User: The target is endonuclease YncB, of the thermonuclease family, from Rhodobacterales.

Target sequence: MPGKALRPGLSVFLLAGLLALPAAAERVIEGRVTVVRDVDTIVVAGTPVRLNGVDGPETSTRAGRDARSFMARLVGGKHVACRLNGARTYDRWVGVCYLDGQDIGAIAIANGQALDCPRYSGGRYRELETRAARARLPRSGYCR

Starting minibinder: MTEREREIRRAARELKRLQRKAKRATSKREKRRLRRKMARVYEKNGVSPRRAKLLAFVDMFGPVNKEALED

A model of the two together, with the target as the first chain:
């Protein structure tokens, strides 16, 4: 009878608590890097991974080809571990990858090969951007 | 040549010295110790601690980053 006093919010909280699935488990993959497609996309243990929050220049440009070469020298043929965040884009899983405990996206940006993509990183790499890269590299529209 | 330019050249020389030593080192522990010394050279020259660590890591695999000292 008392609609306000029947605590429909309590039922909703209980159902929401029961329906609150654990956050999607962060999946870790690791293995040899067999392909470096560009500075922000590598193939690890057969899985293409898009580096989250990294805005690399296109490989149709010299800057993009140079950035790809940098990443290939850094990780090609080496053991890398990636934490995938559950998002996909085309054939790629989105994640953060590590070489010997070092975030390779952070390395690329700190070395002037890419820019932060704040829409997806939350600004995580902003302080690593170089003055030269900011002047030289285009910013992708989807990163704004 | 300015005092700033002399500082940069001195830092680059020290980074190259440490890099050669690190490439000759046979243990991971010694390589890590030398890499930390390289990071401190970058920090003394105005590079943030986070960036300095990443630059020192990369210097194990290629030429030292003189551009970072000029930035």
């Amino acid at each position: 009878m008392p609609g306000k006093a029947l605590r429909p919010g309590l039922s909703v909280f209980l159902l929401a608590g029961l329906l609150a699935l654990p956050a999607a488990a962060e999946r870790v993959i690791e293995g040899r890097v067999t392909v470096v497609r560009d500075v922000d996309t590598i193939v690890v243990a057969g899985t293409p991974v898009r580096l989250n929050g990294v805005d690399g220049p296109e490989t149709s440009t010299r800057a993009g080809r140079d950035a790809r070469s940098f990443m290939a020298r850094l990780v090609g043929g080496k053991h890398v571990a990636c934490r995938l965040n559950g998002a996909r884009t085309y054939d790629r899983w989105v994640g953060v990858c590590y070489l010997d405990g070092q975030d390779i996206g952070a390395i690329a940006i700190a070395n002037g090969q890419a820019l932060d993509c704040p829409r997806y990183s939350g600004g995580r790499y902003r302080e690593l951007e170089t003055r030269a890269a900011r002047a030289r590299l285009p910013r992708s529209g989807y990163c704004r | 040549m300015t005092e700033r330019e002399r500082e940069i050249r001195r830092a680059a020389r020290e980074l190259k010295r440490l890099q050669r030593k690190a490439k000759r080192a046979t243990s991971k522990r010694e390589k890590r110790r030398l890499r930390r010394k390289m990071a401190r050279v970058y920090e003394k020259n105005g590079v943030s601690p986070r960036r300095a660590k990443l630059l020192a890591f990369v210097d194990m695999f290629g030429p030292v980053n003189k551009e970072a000292l000029e930035d």

Reply: All structures and binding effects here are computed predictions, not measurements.

User: The first trial is Arg35→Tyr in the binder's second helix, where arginine grazes target Asp100. What happens?

Reply: The variant is far less likely to bind, by the model, and has no reliable pose. Losing a positive charge near Asp100 may matter, but so faint a contact explains little.

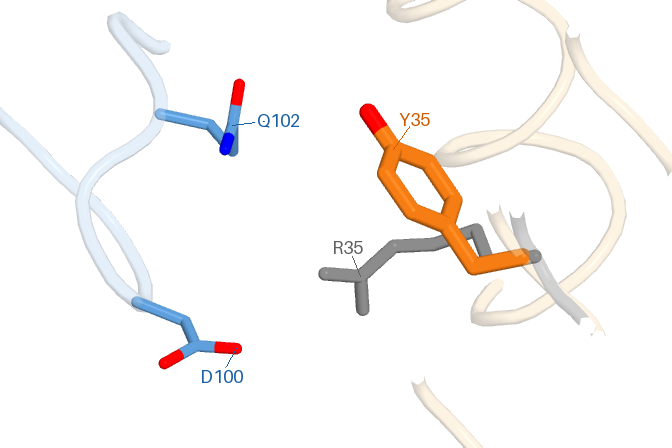
Arg35→Tyr laid onto the earlier pose near Asp100 and Gln102, with the old side chain gray, the new orange and target residues blue. Each close-up shows one of several predicted models, with close polar atoms joined by dashes; the text counts only contacts that most of the models share.

User: What about Leu55→Asp with Phe61→Gln, in the third helix? Leucine brushes target Ala110 and Asn111, and phenylalanine brushes Lys78.

Reply: Predicted binding is greatly reduced, with no dependable pose. Both mutations replace hydrophobic side chains with polar ones, but their effects cannot be separated.

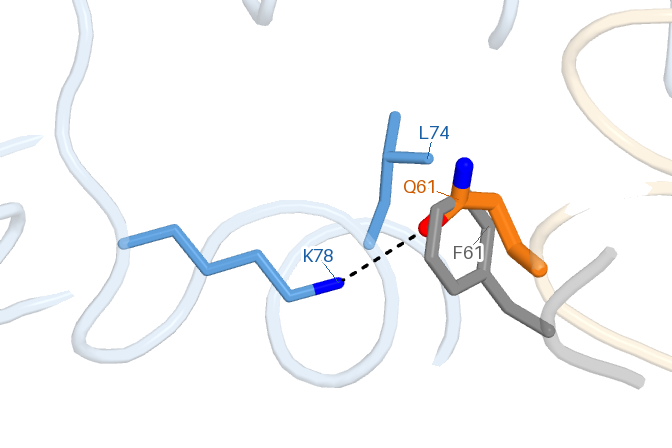
Phe61→Gln beside target Leu74 and Lys78.

User: And Leu55→Ile alone, at that light contact with target Ala110 and Asn111?

Reply: The modelled interaction gets stronger, making this the running best. Isoleucine touches the same residues just as lightly, so the contacts don't explain the gain.

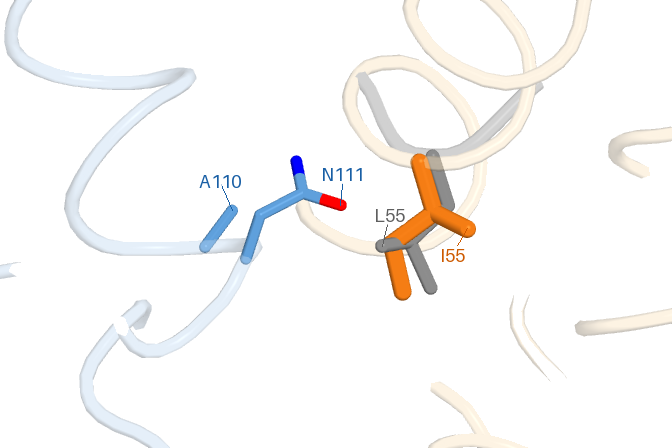
Leu55→Ile beside target Ala110 and Asn111.

User: Binder Gly62, in a loop, has no steady target contact. What does Gly62→Leu do?

Reply: It is predicted to bind much more tightly and joins Ile55 in the running best. Leucine rests against target Phe70 and Arg73, probably covering nonpolar surface that glycine leaves bare. Binder Phe61 also settles against target Lys78, though binder Asn65 loses a hydrogen bond to Asn111.

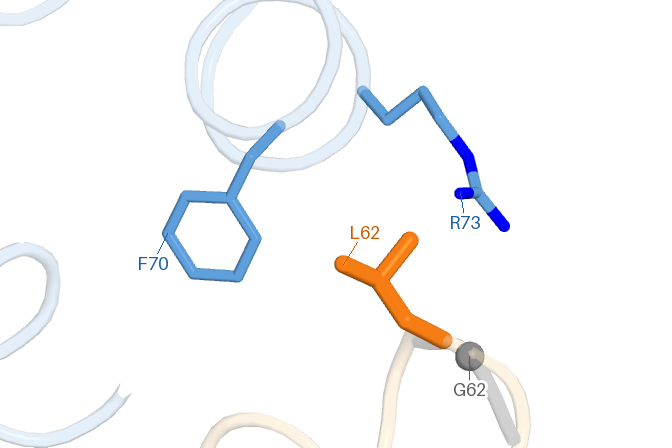
Gly62→Leu beside target Phe70 and Arg73.

User: Suppose that leucine, lying on target Phe70 and Arg73, changes through Leu62→Asn?

Reply: Predicted binding is sharply reduced. Asparagine only skims both residues, and binder Phe61 loses its packing on Lys78. Despite its similar size, the polar amide seems a poor substitute for hydrocarbon.

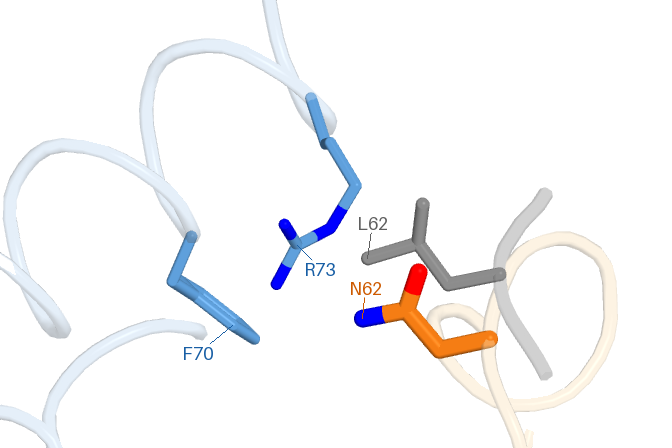
Leu62→Asn beside target Phe70 and Arg73.

User: Binder Arg51 lies against target Ala110 and Leu128 and hydrogen-bonds to the Ala110 backbone. How does Arg51→His fare?

Reply: The modelled interaction gets much weaker. Histidine keeps both packing partners but bonds to the Leu128 backbone instead. Arginine's reach to the Ala110 backbone probably matters.

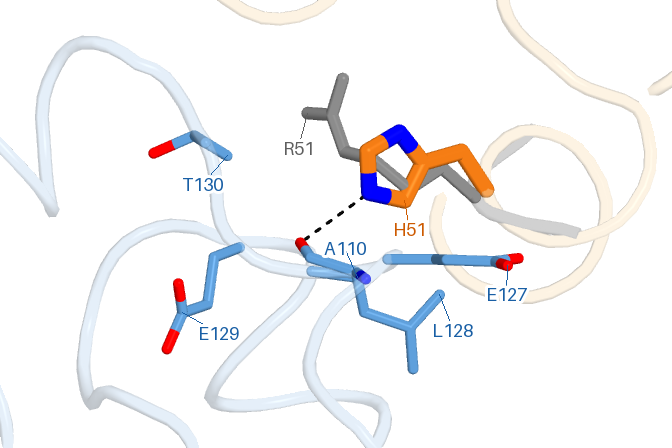
Arg51→His near target Ala110, Glu127 and Leu128.

User: What of Phe57→Met? The binder's ring sits against target Leu99, Asp100, Gln102 and Ile107.

Reply: That is computed to be strongly unfavorable. Methionine loses Asp100 while keeping the others, suggesting that a broad, rigid ring fills this site better than a flexible chain.

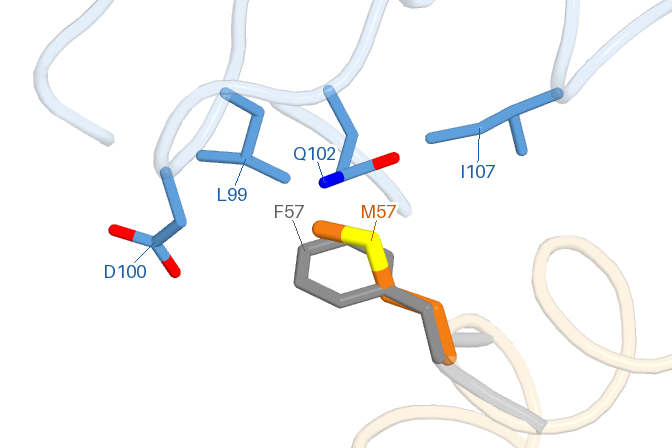
Phe57→Met among target Leu99, Asp100, Gln102 and Ile107.

User: Take Arg51→Thr with Asp71→Gln. Arginine holds target Ala110 and Leu128, while aspartate, at the binder's tail, contacts Thr130 and Arg131 and hydrogen-bonds to the backbone of Arg131 and Ala132.

Reply: This pair is predicted to bind far more weakly. Threonine scarcely reaches Ala110, Glu127 and Leu128, and glutamine keeps only Thr130. Both positions lose their hydrogen bonds, so either could be responsible.

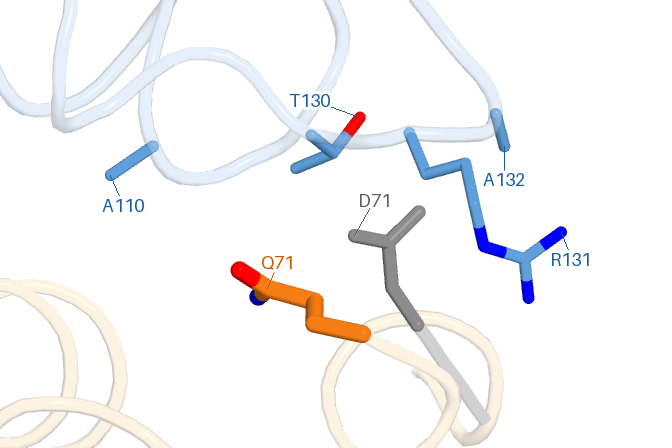
Asp71→Gln near target Thr130, Arg131 and Ala132.

User: How about Val58→Thr with Phe61→Tyr? Valine meets target Phe70, and phenylalanine meets Lys78.

Reply: Predicted binding is improved, and both enter the running best. Threonine, shaped like valine, keeps Phe70 and adds a hydrogen bond to target Asn111. Tyrosine spreads across Leu74, Lys78 and Leu99. Either change could supply the gain.

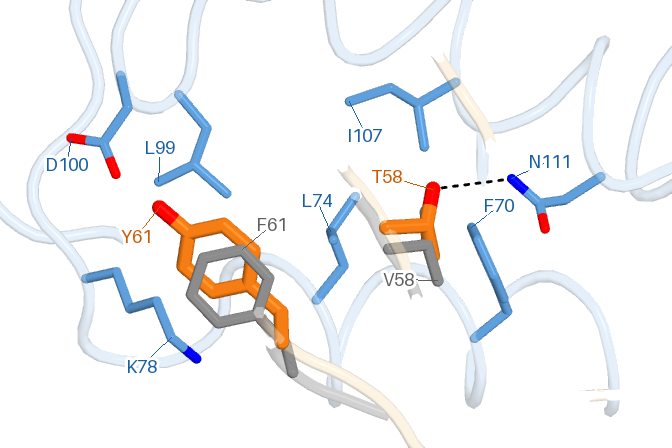
Val58→Thr and Phe61→Tyr near target Phe70, Leu74, Lys78, Leu99 and Asn111.

User: What does Leu62→His do where leucine covers target Phe70 and Arg73?

Reply: The design is less likely to bind, by the model. Histidine retains both contacts and even hydrogen-bonds to the Phe70 backbone. Burying its polar ring may cost more than that bond repays.

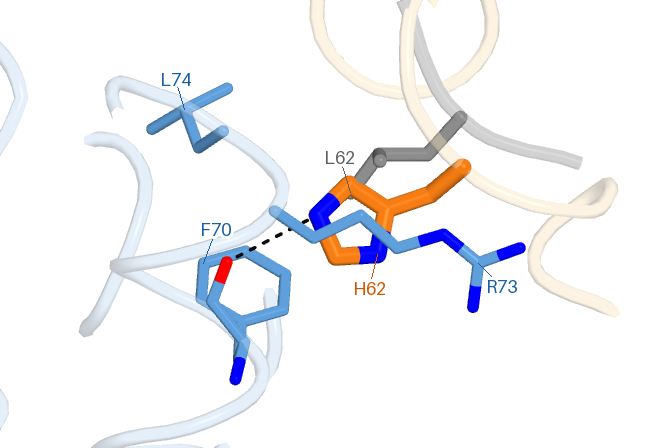
Leu62→His beside target Phe70, Arg73 and Leu74.

User: Binder Lys53 only grazes target Gln102. And with Lys53→Tyr?

Reply: The modelled interaction gets weaker. Tyrosine makes the same marginal contact, which leaves the decline unexplained.

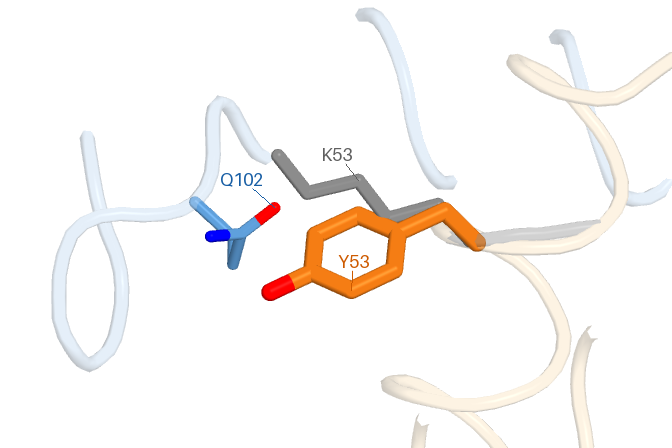
Lys53→Tyr beside target Gln102.

User: What about Leu54→Phe, where leucine nestles against target Ala106, Ala110 and Leu128?

Reply: Predicted binding is essentially unchanged, and leucine stays. Phenylalanine keeps Ala106 and Leu128 and trades Ala110 for Ile107, so this hydrophobic patch apparently accepts either shape.

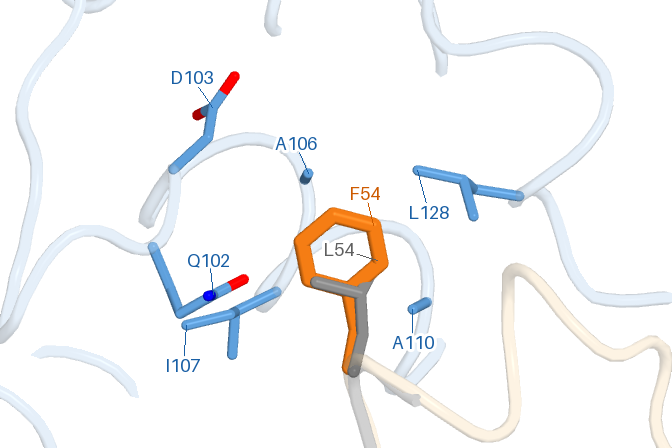
Leu54→Phe near target Ala106, Ile107, Ala110 and Leu128.

User: And Asp71→Asn? Aspartate touches target Thr130 and Arg131 and bonds to the backbone of Arg131 and Ala132.

Reply: It is computed to be about neutral and is not kept. Asparagine loses the hydrogen bonds and just brushes Thr130 and Ala132. Those bonds seem dispensable, which points toward Arg51→Thr in the earlier pair without proving it responsible.

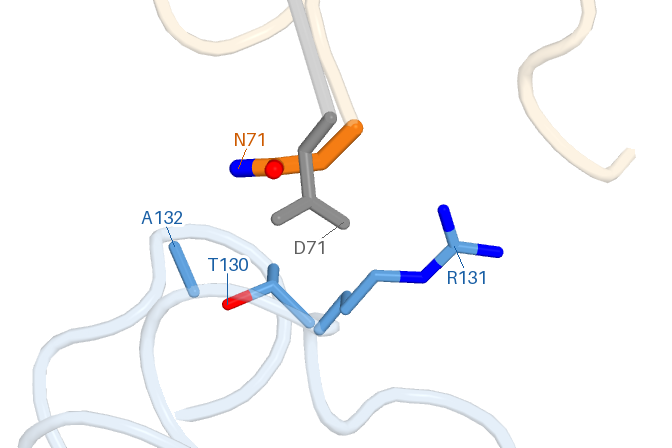
Asp71→Asn beside target Thr130, Arg131 and Ala132.

User: With binder Thr58 and Tyr61 now present, how does Leu62→Asn fare at target Phe70 and Arg73?

Reply: It is again predicted to bind much more weakly. Asparagine keeps Arg73 but loses Phe70, reinforcing the inference that this spot favors a nonpolar side chain.

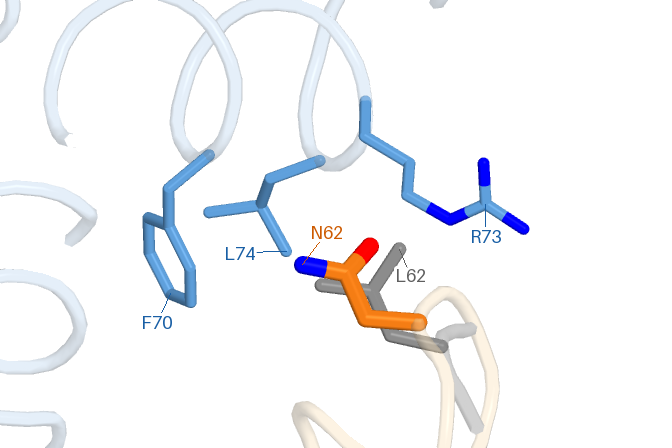
Leu62→Asn near target Phe70, Arg73 and Leu74.

User: Binder Ile55 lightly touches target Ala110 and Asn111. What follows from Ile55→Phe?

Reply: Predicted binding is reduced. The ring presses onto Ala110, but binder Arg51 and Leu54 lose their packing there, and binder Thr58 leaves Phe70. The extra bulk probably displaces its neighbors.

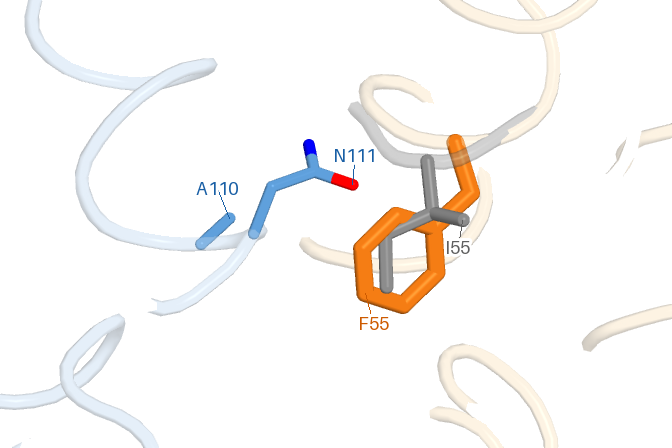
Ile55→Phe beside target Ala110 and Asn111.

User: What about Arg50→Met? Arginine forms a salt bridge with target Glu127, bonds to the Arg124 backbone, and lies along Glu127 and Leu128.

Reply: The modelled interaction stays about as strong, and arginine remains. Methionine loses both polar interactions but still rests on Glu127 and Leu128. Packing may matter more than charge here, since exposed salt bridges compete with water.

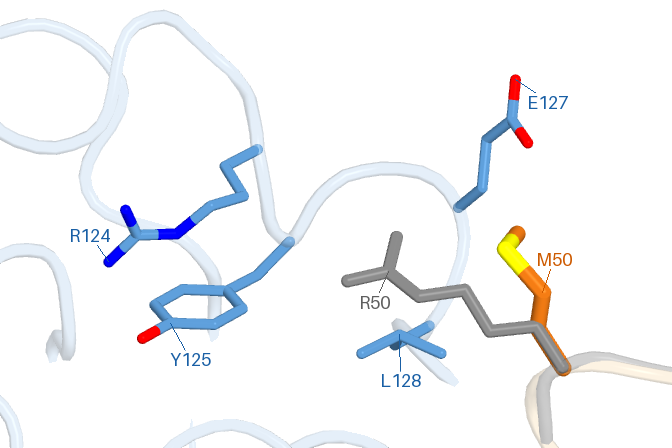
Arg50→Met near target Arg124, Glu127 and Leu128.

User: And Tyr61→Leu, where tyrosine spans target Leu74, Lys78 and Leu99?

Reply: Predicted binding hardly changes, so tyrosine stays. Leucine merely skims Leu74 and Leu99, implying that the ring's wider contact is not essential. That hints at Thr58 as the source of the earlier gain, though Val58→Thr is never tested alone.

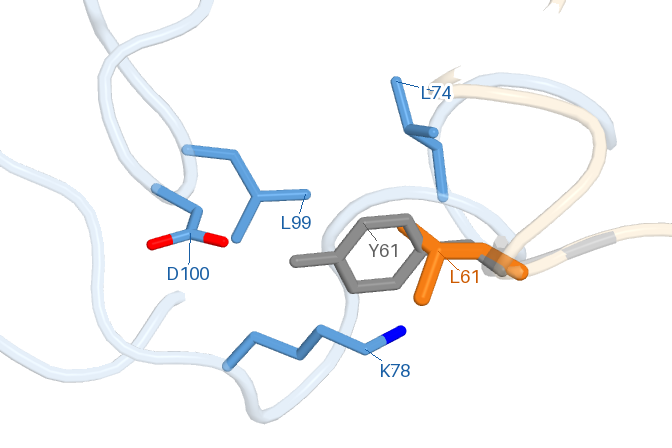
Tyr61→Leu near target Leu74, Lys78 and Leu99.

User: Which design is best overall?

Reply: The one carrying Leu55→Ile, Val58→Thr, Phe61→Tyr and Gly62→Leu. It is predicted to bind far more tightly than the start, with a confidently modelled interface.

Final sequence: MTEREREIRRAARELKRLQRKAKRATSKREKRRLRRKMARVYEKNGVSPRRAKLIAFTDMYLPVNKEALED

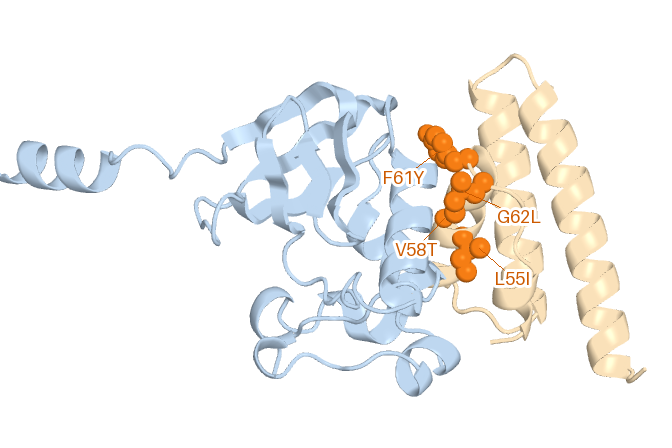
The final complex, with the target pale blue, the binder pale orange and the mutated side chains as orange spheres.

User: What does this target want from a binder?

Reply: The predictions favor a largely hydrophobic face on the binder's third helix and the following loop. Position 62 favors leucine against target Phe70 and Arg73, and position 57 an aromatic ring among Leu99, Asp100, Gln102 and Ile107. Position 51 favors arginine, which reaches the Ala110 backbone. Isoleucine suits 55, and Thr58, bonding to target Asn111, does well alongside Tyr61.

Other positions are more forgiving in the model: 54 takes leucine or phenylalanine, 50 arginine or methionine, 61 tyrosine or leucine, and 71 aspartate or asparagine.

The predictions argue against polar residues or glycine at 62, shorter side chains at 51, methionine at 57, phenylalanine at 55, and Asp55 combined with Gln61. They also disfavor tyrosine in place of binder Arg35 or Lys53, even though both hardly touch the target.